The target is the bacterial molecular chaperone Tir.

Target sequence: MEMFDGFISAIASEFKIRFHKDMQGSYTTNIEFDNNRSQEVLITLSKDEAGDRIINYYSIVGRLRKDLAELYKYCLQLNTTLDYGALALLDDTLILRNSILLRDCDPVRFMKSLSFIAAKADELEEVLIKENIY

Starting binder sequence: SFKMRVSPSNDEEVKENQKNFLGYVMYLIERKADAKDMVEYVRKEGKRIAKSMFESIYEDEGVSEYEVKFDIEKDEDGDYDIELDAKKLNNN

Co-folded model of the target and the binder:
């Protein structure tokens, strides 16, 4: 708890990023791009089976209106090309998520993958959801 | 174990960031627990981040004179001795 809040605060200070903490202790931030677009990322803390702290973060790609096996196969294939994270379903919502041990992650490493997750989720929303390819 | 000396403050933003900063120090110690130069690394990184956090707060508040210091030592018993000064220098 204290370490997680400290880690996020150091990132906020170092990278001049604003985080909003909810009542459950989870964080949100908006990653801004050069084209006046931004993408929200949700960041939570959990523990693995050994009790180690895991930072979980994801960005929403979009809500799926149809349950299509072809789309799920395509997402699985896309996962092999991602530098960070993986596409997953949270109910009927397609997300791009990643996780890392708190003690293994420094602020620079975290921000690199966070930025990737945000940018890729924004890109995939445009391609997969708004262009209605699936 | 930790022995912490933190300058008192009646500024709620400073107090919250003192808590957050000490959390970051504990994170650094855990991350570098096995490193040969862990204490020196934590001291250097902690000084950099403490300056970033607290100077920003004071500058935004229009405070022209302030002191931000951080130090950490490991004593003979293996306990960490941590000092954080984030305070206004009220000399006028």
């Amino acid at each position: 708890m204290e370490m997680f809040d400290g880690f996020i605060s150091a990132i906020a200070s170092e990278f001049k990023i604003r985080f909003h903490k909810d009542m459950q202790g989870s964080y949100t931030t908006n990653i801004e791009f050069d084209n006046n677009r931004s993408q929200e990322v949700l960041i939570t803390l959990s523990k693995d089976e050994a009790g180690d702290r895991i930072i979980n973060y994801y960005s929403i790609v979009g809500r799926l209106r149809k349950d299509l096996a072809e789309l799920y196969k395509y997402c699985l294939q896309l996962n092999t090309t991602l530098d960070y994270g993986a596409l997953a379903l949270l109910d009927d919502t397609l997300i791009l998520r990643n996780s890392i041990l708190l003690r293994d992650c420094d602020p620079v490493r975290f921000m690199k993958s966070l930025s990737f997750i945000a940018a890729k989720a924004d890109e995939l929303e445009e391609v997969l959801i708004k262009e209605n390819i699936y | 174990s930790f022995k912490m000396r933190v300058s008192p403050s009646n500024d709620e933003e400073v107090k919250e960031n003192q808590k957050n900063f000490l959390g970051y120090v504990m994170y650094l110690i855990e991350r570098k627990a096995d490193a040969k130069d862990m204490v020196e690394y934590v001291r250097k990184e902690g000084k950099r981040i403490a300056k970033s956090m607290f100077e920003s707060i004071y500058e935004d508040e229009g405070v022209s004179e302030y002191e931000v210091k951080f130090d950490i030592e490991k004593d003979e018993d293996g306990d960490y001795d941590i000092e954080l000064d984030a305070k206004k220098l009220n000399n006028n």

All structures and binding outcomes described here are computed predictions, and none comes from an experiment.

The first mutant of the binder, p.Arg48Ala, is expected to be a weaker binder than the starting design, which remains the baseline. Arg48, in the binder's second helix, forms a salt bridge with target Glu14. Alanine has neither the charge nor the reach to replace it and makes no lasting contact with the target.

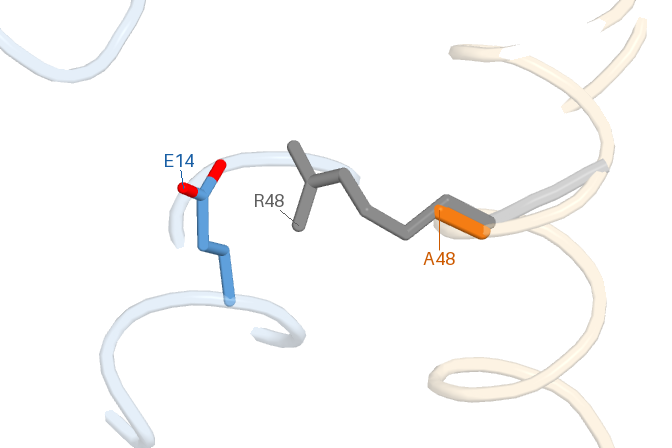
Binder mutation p.Arg48Ala beside target Glu14, with the old side chain in gray, the new one in orange and the target in blue. Dashes in these pictures mark polar contacts in a single prediction; only those that persist from model to model count as bonds in the text.

With p.Tyr24Glu, in the binder's first helix, predicted binding is greatly reduced. The tyrosine lies against target Gly6 and Ala10, whereas the mutant cannot be placed reliably on the target. These small residues probably offer a flat, nonpolar surface that suits a ring much better than a carboxylate.

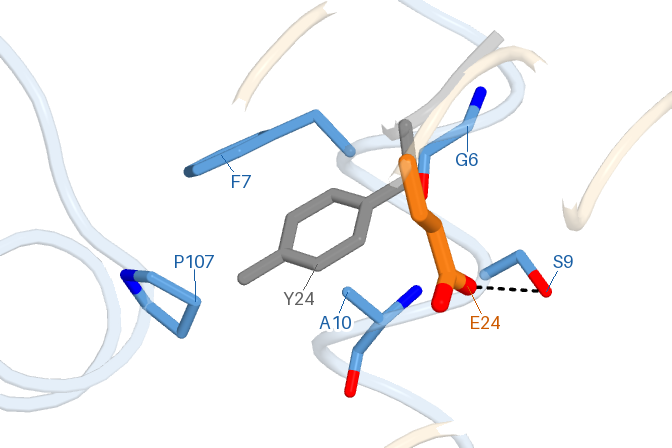
Mutation p.Tyr24Glu with target Gly6, Phe7, Ser9, Ala10 and Pro107.

The first-helix mutation p.Asn20Gln is predicted to be very harmful. Binder Asn20 rests against target Ser9 and hydrogen-bonds to it, but with glutamine no dependable binding arrangement emerges. The amide is retained, so the extra methylene may put it out of register with the serine.

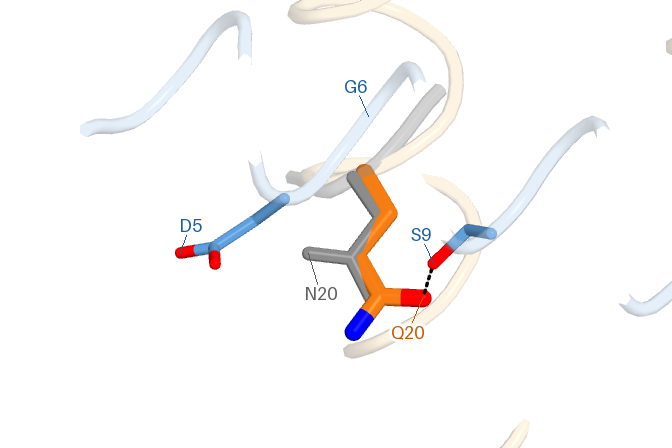
Mutation p.Asn20Gln with target Asp5, Gly6 and Ser9.

Mutant p.Ser56Asn is expected to be a stronger binder and becomes the baseline. Ser56, in the binder's second helix, has no consistent target partner, while asparagine hydrogen-bonds to target Lys16. The longer side chain plausibly brings an acceptor oxygen within reach of the lysine's amino group.

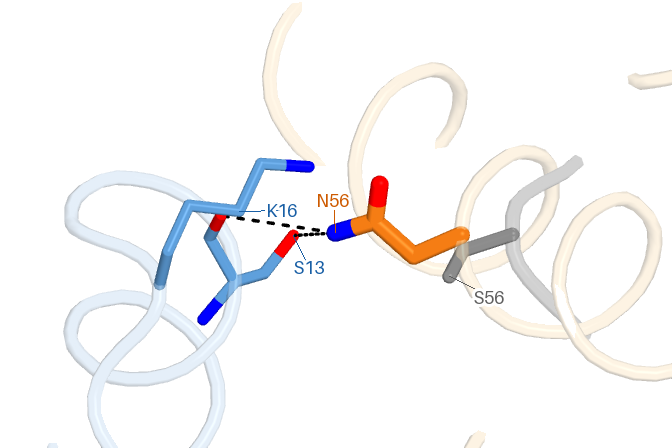
Mutation p.Ser56Asn with target Ser13 and Lys16.

On this background, p.Arg48Lys reduces predicted binding. Lysine keeps the salt bridge to target Glu14, so the contacts alone do not explain the loss. Arginine's longer reach and broad guanidinium group may give a better geometry for pairing with the carboxylate.

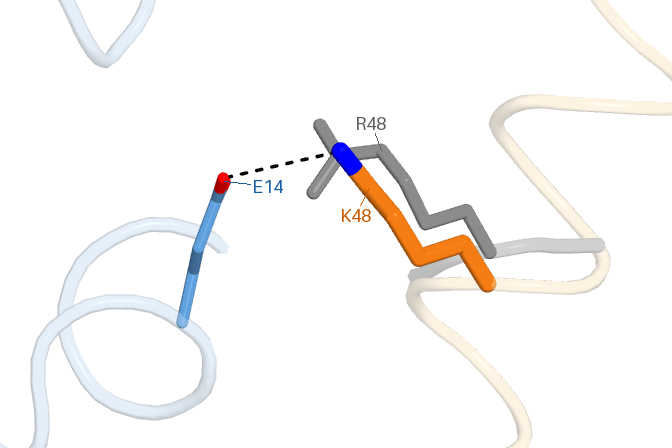
Mutation p.Arg48Lys with target Glu14.

At the same position, p.Arg48Asn is predicted to be harmful. The short, neutral amide gives up the salt bridge to target Glu14 and finds no substitute. Elsewhere, binder Arg31 loses a hydrogen bond to the backbone of target Arg103. Together, the alanine, lysine and asparagine mutants suggest that both the charge and the shape of arginine matter.

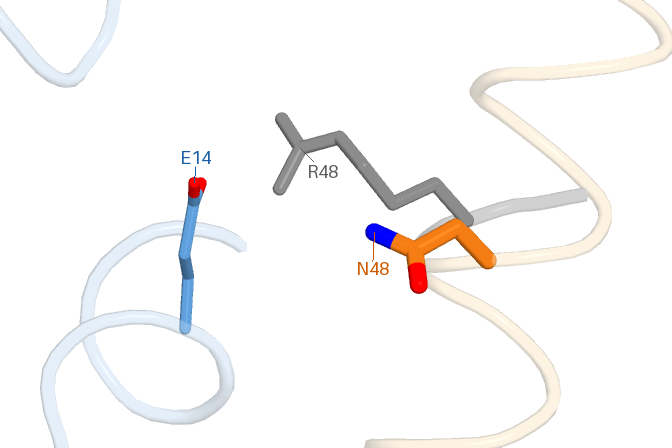
Mutation p.Arg48Asn with target Glu14.

Predicted binding is reduced by p.Met53Gln, in the second helix. The methionine sits against target Ser9, while its backbone hydrogen-bonds to target Ser13. Glutamine keeps that backbone bond and hydrogen-bonds to both the side chain and backbone of Ser9, but binder Asn20 loses its own bond to that serine. The new amide may therefore be competing with an existing partner.

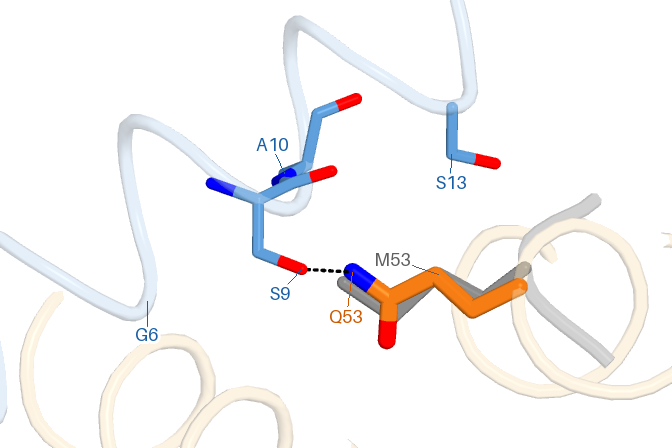
Mutation p.Met53Gln with target Gly6, Ser9, Ala10 and Ser13.

Mutant p.Asn20Met is expected to be a weaker binder. Methionine touches target Asp5 and Ser9, and binder Tyr24 gains contact with target Phe7, but the hydrogen bond to Ser9 is gone. Added packing apparently does not compensate. As glutamine also fares poorly, the position seems to favor a short polar side chain.

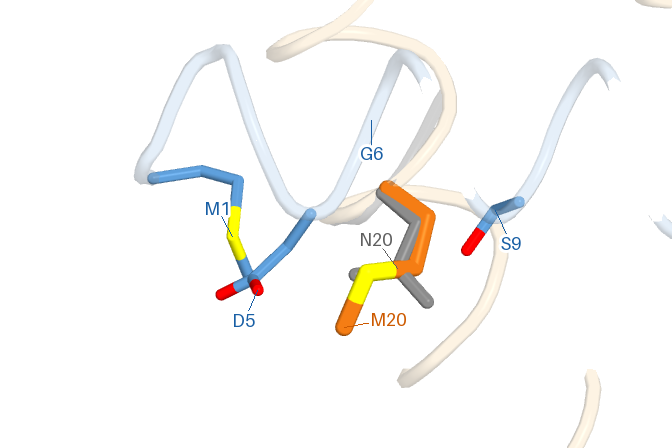
Mutation p.Asn20Met with target Met1, Asp5, Gly6 and Ser9.

Removing a hydroxyl from the first helix through p.Tyr27Phe is predicted to be harmful. Either ring nestles against target Met3, Phe7 and Leu102, but only tyrosine hydrogen-bonds to the backbone of target Cys105. The bond from binder Arg31 to the target Arg103 backbone also disappears. The hydroxyl probably anchors the ring at the edge of this hydrophobic patch.

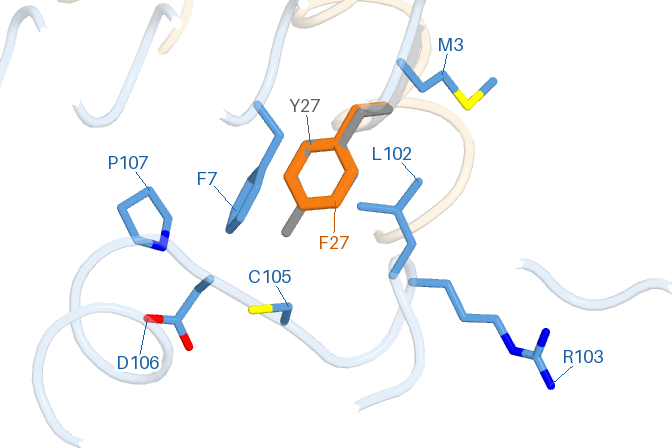
Mutation p.Tyr27Phe with target residues including Met3, Phe7, Leu102 and Cys105.

For p.Met53Val, predicted binding is sharply reduced. Valine leans on target Ser13 instead of Ser9, and its backbone no longer hydrogen-bonds to Ser13. Binder Asn20 again loses its bond to target Ser9. Being short, β-branched and less suited to a helix, valine may disturb this region more than the unbranched glutamine does.

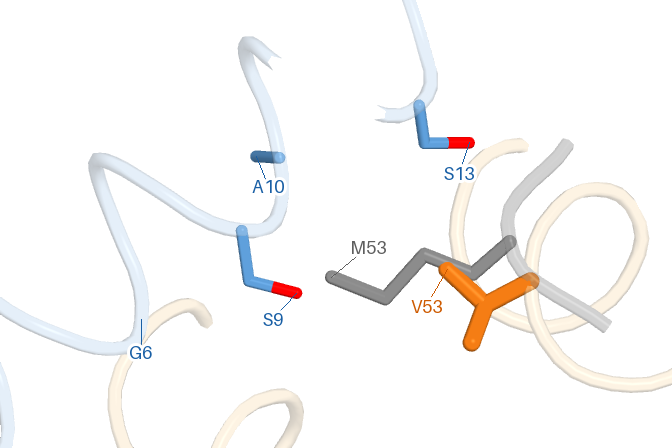
Mutation p.Met53Val with target Gly6, Ser9, Ala10 and Ser13.

The first-helix mutant p.Gly23Leu is expected to be a weaker binder. Glycine only grazes target Met1, Glu2, Met3 and Gly6, whereas leucine presses against Met1 and Glu2. In addition, binder Tyr24 reaches target Phe7, and binder Tyr27 hydrogen-bonds to the target Leu102 backbone. These gains do not explain the outcome; one possibility is that glycine lets the helix settle closer to the target.

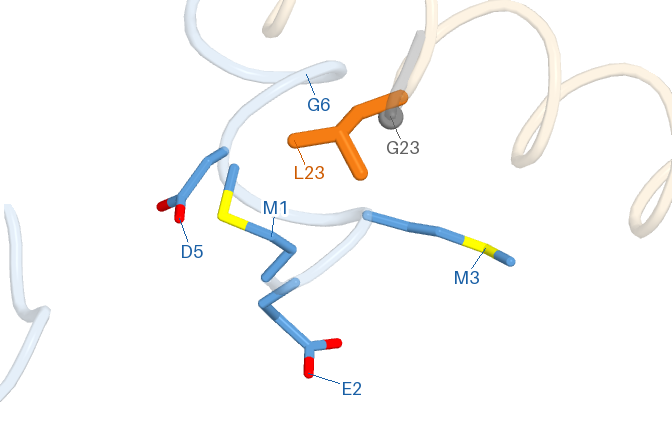
Mutation p.Gly23Leu with target Met1, Glu2, Met3, Asp5 and Gly6.

Mutation p.Tyr27Arg is predicted to be severely harmful. The tyrosine covers target Met3, Phe7 and Leu102 and bonds to the target Cys105 backbone, but the arginine mutant has no well-defined position on the target. Burying a charge among these hydrophobic side chains is likely to be costly.

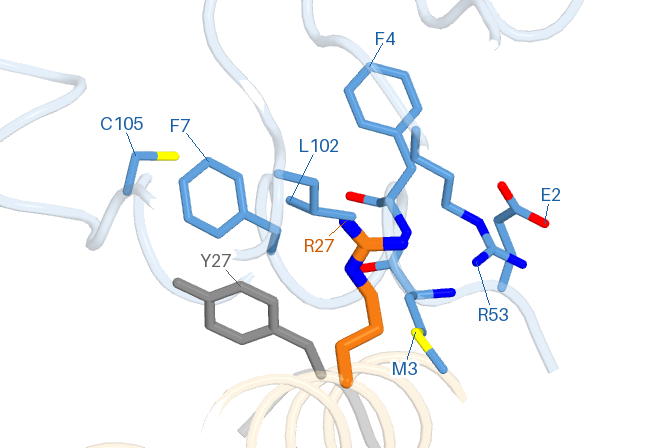
Mutation p.Tyr27Arg superimposed on the baseline pose, with target residues including Met3, Phe7, Arg53, Leu102 and Cys105.

With p.Glu30Pro, in the first helix, the design is expected to be a much weaker binder. Glutamate lies along target Met3 and forms a salt bridge with target Arg53, while the proline mutant yields no trustworthy model of the complex. Besides removing the charge, proline lacks a backbone amide hydrogen and may distort the helix.

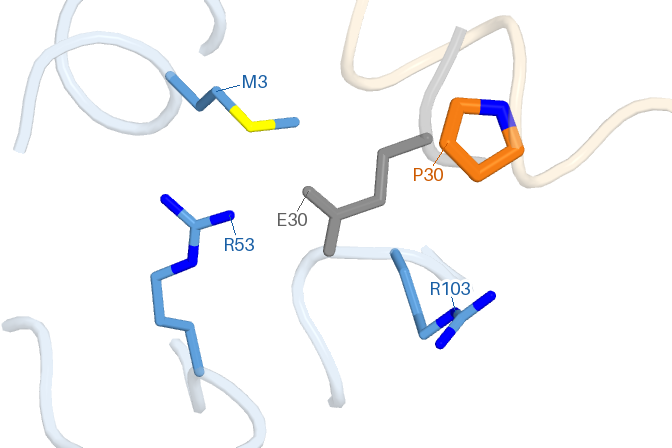
Mutation p.Glu30Pro with target Met3, Arg53 and Arg103.

Mutation p.Glu30Gly greatly reduces predicted binding as well. Glycine retains neither the contact with target Met3 nor the salt bridge to target Arg53, and binder Arg31 loses its bond to the target Arg103 backbone. Glycine and proline both tend to destabilize helices, so these mutants cannot separate the value of the glutamate's contacts from that of a stable helix.

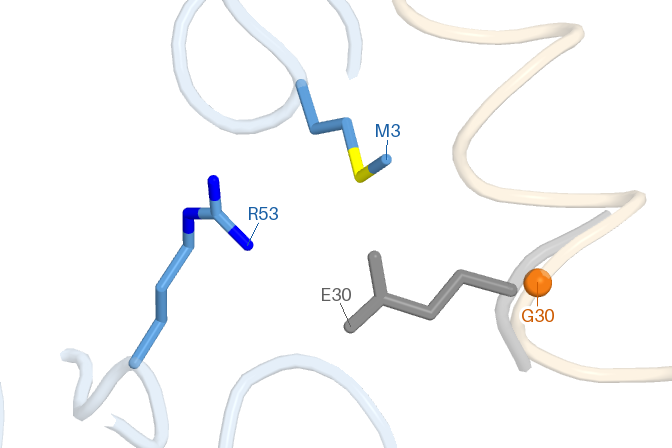
Mutation p.Glu30Gly with target Met3 and Arg53.

The charge reversal p.Lys19Glu, in the first helix, greatly improves predicted binding and joins p.Ser56Asn in the baseline. Both lysine and glutamate merely brush target Met1, and binder Arg31 loses a hydrogen bond to the target Cys105 backbone, so the contacts do not account for the gain. Longer-range electrostatics or an effect on the binder's own fold could contribute.

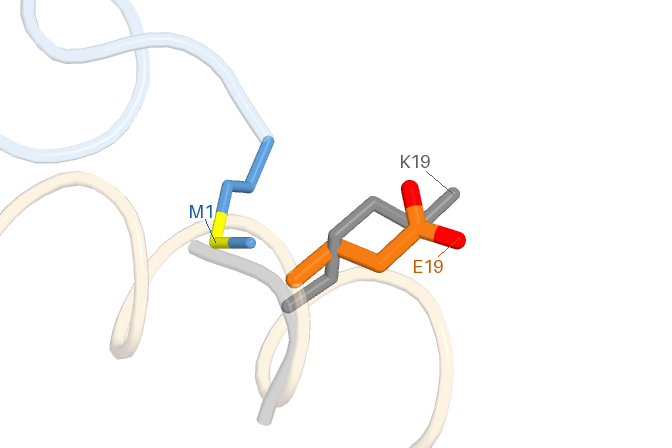
Mutation p.Lys19Glu with target Met1.

Against this baseline, p.Tyr27Gln is predicted to be harmful. Glutamine still meets target Met3 and Leu102 and hydrogen-bonds to the backbones of target Leu102 and Cys105, but it misses target Phe7, which binder Tyr24 now touches. Binder Arg31 trades its bond to the target Arg103 backbone for one to Cys105 and gains packing against target Asp104. Binder Met4 and Leu22 both lose contact with target Met1. Alongside the phenylalanine and arginine mutants, this suggests that position 27 benefits from a ring and a hydrogen-bonding group together.

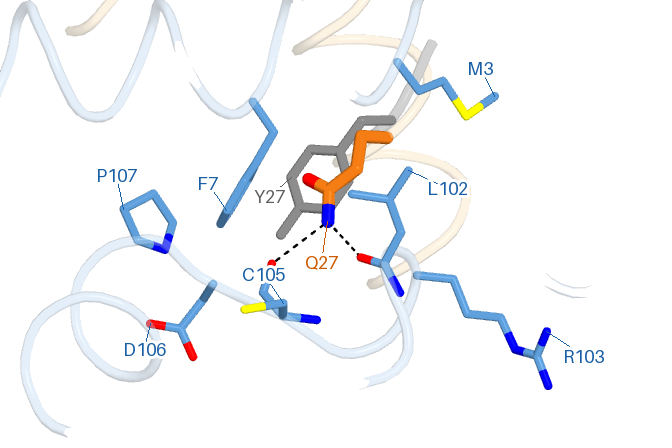
Mutation p.Tyr27Gln with target residues including Met3, Phe7, Leu102 and Cys105.

Mutant p.Leu22Phe is expected to be a far weaker binder. Leu22 in the binder's first helix and Met4 in its first strand both rest against target Met1, and with phenylalanine both contacts are lost. New packing of binder Met26 against target Glu2 and a hydrogen bond from binder Asn56 to target Ser13 do not appear to compensate. The larger, rigid ring may leave no suitable space for the target methionine.

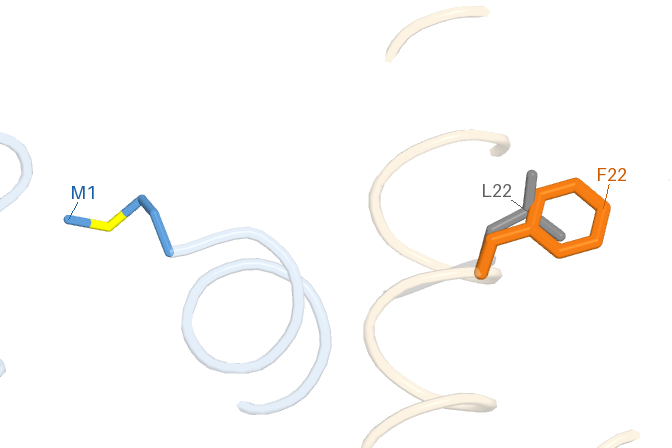
Mutation p.Leu22Phe with target Met1.

The best design overall is p.Lys19Glu/p.Ser56Asn. It is expected to be a much stronger binder than the starting design, and its interface is modelled with confidence.

Final binder sequence: SFKMRVSPSNDEEVKENQENFLGYVMYLIERKADAKDMVEYVRKEGKRIAKSMFENIYEDEGVSEYEVKFDIEKDEDGDYDIELDAKKLNNN

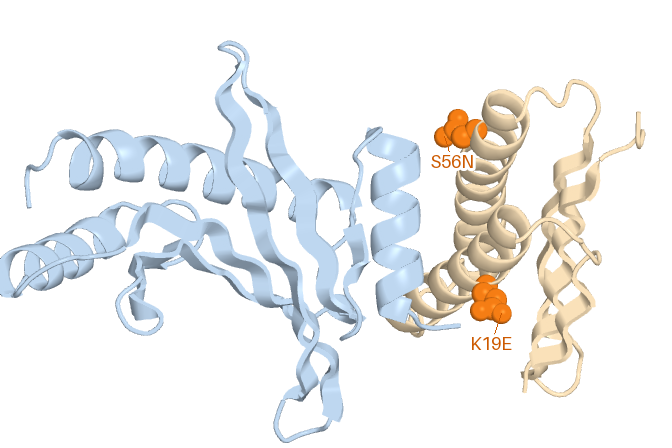
The final complex, with the target in pale blue, the binder in pale orange and the side chains introduced by p.Lys19Glu/p.Ser56Asn as orange spheres.

Against this target, the predictions favor a binder whose first helix covers a nonpolar surface and secures it with well-placed polar contacts. Binder position 27 prefers tyrosine, with its ring against target Met3, Phe7 and Leu102 and its hydroxyl bonded to the target Cys105 backbone. Around it, binder Tyr24 covers target Gly6 and Ala10, binder Met26 and Glu30 meet target Met3, and binder Met4 and Leu22 hold target Met1. Target Ser9 is best served by the short amide of binder Asn20 and the flexible, nonpolar chain of binder Met53.

Charge pairing links binder Glu30 to target Arg53, binder Arg48 to target Glu14 and binder Arg31 to target Asp106. Binder Ile49 and Ser52 contact target Ala10 and Ser13, respectively, although these positions, like binder Met4, Met26 and Arg31, are not tested by mutation. The predictions also favor glutamate at binder position 19, for reasons the contacts leave open, and asparagine at 56, although its bond to target Lys16 is not among the persistent contacts of the final model.

The changes to avoid in the binder, on these predictions, are charged replacements for Tyr24 or Tyr27, helix-destabilizing residues at 30, longer side chains at 20, added bulk at 22 or 23, a polar or β-branched residue at 53, and shorter substitutes for Arg48, even lysine. Extra contacts alone do not ensure better predicted binding, particularly when they displace existing ones.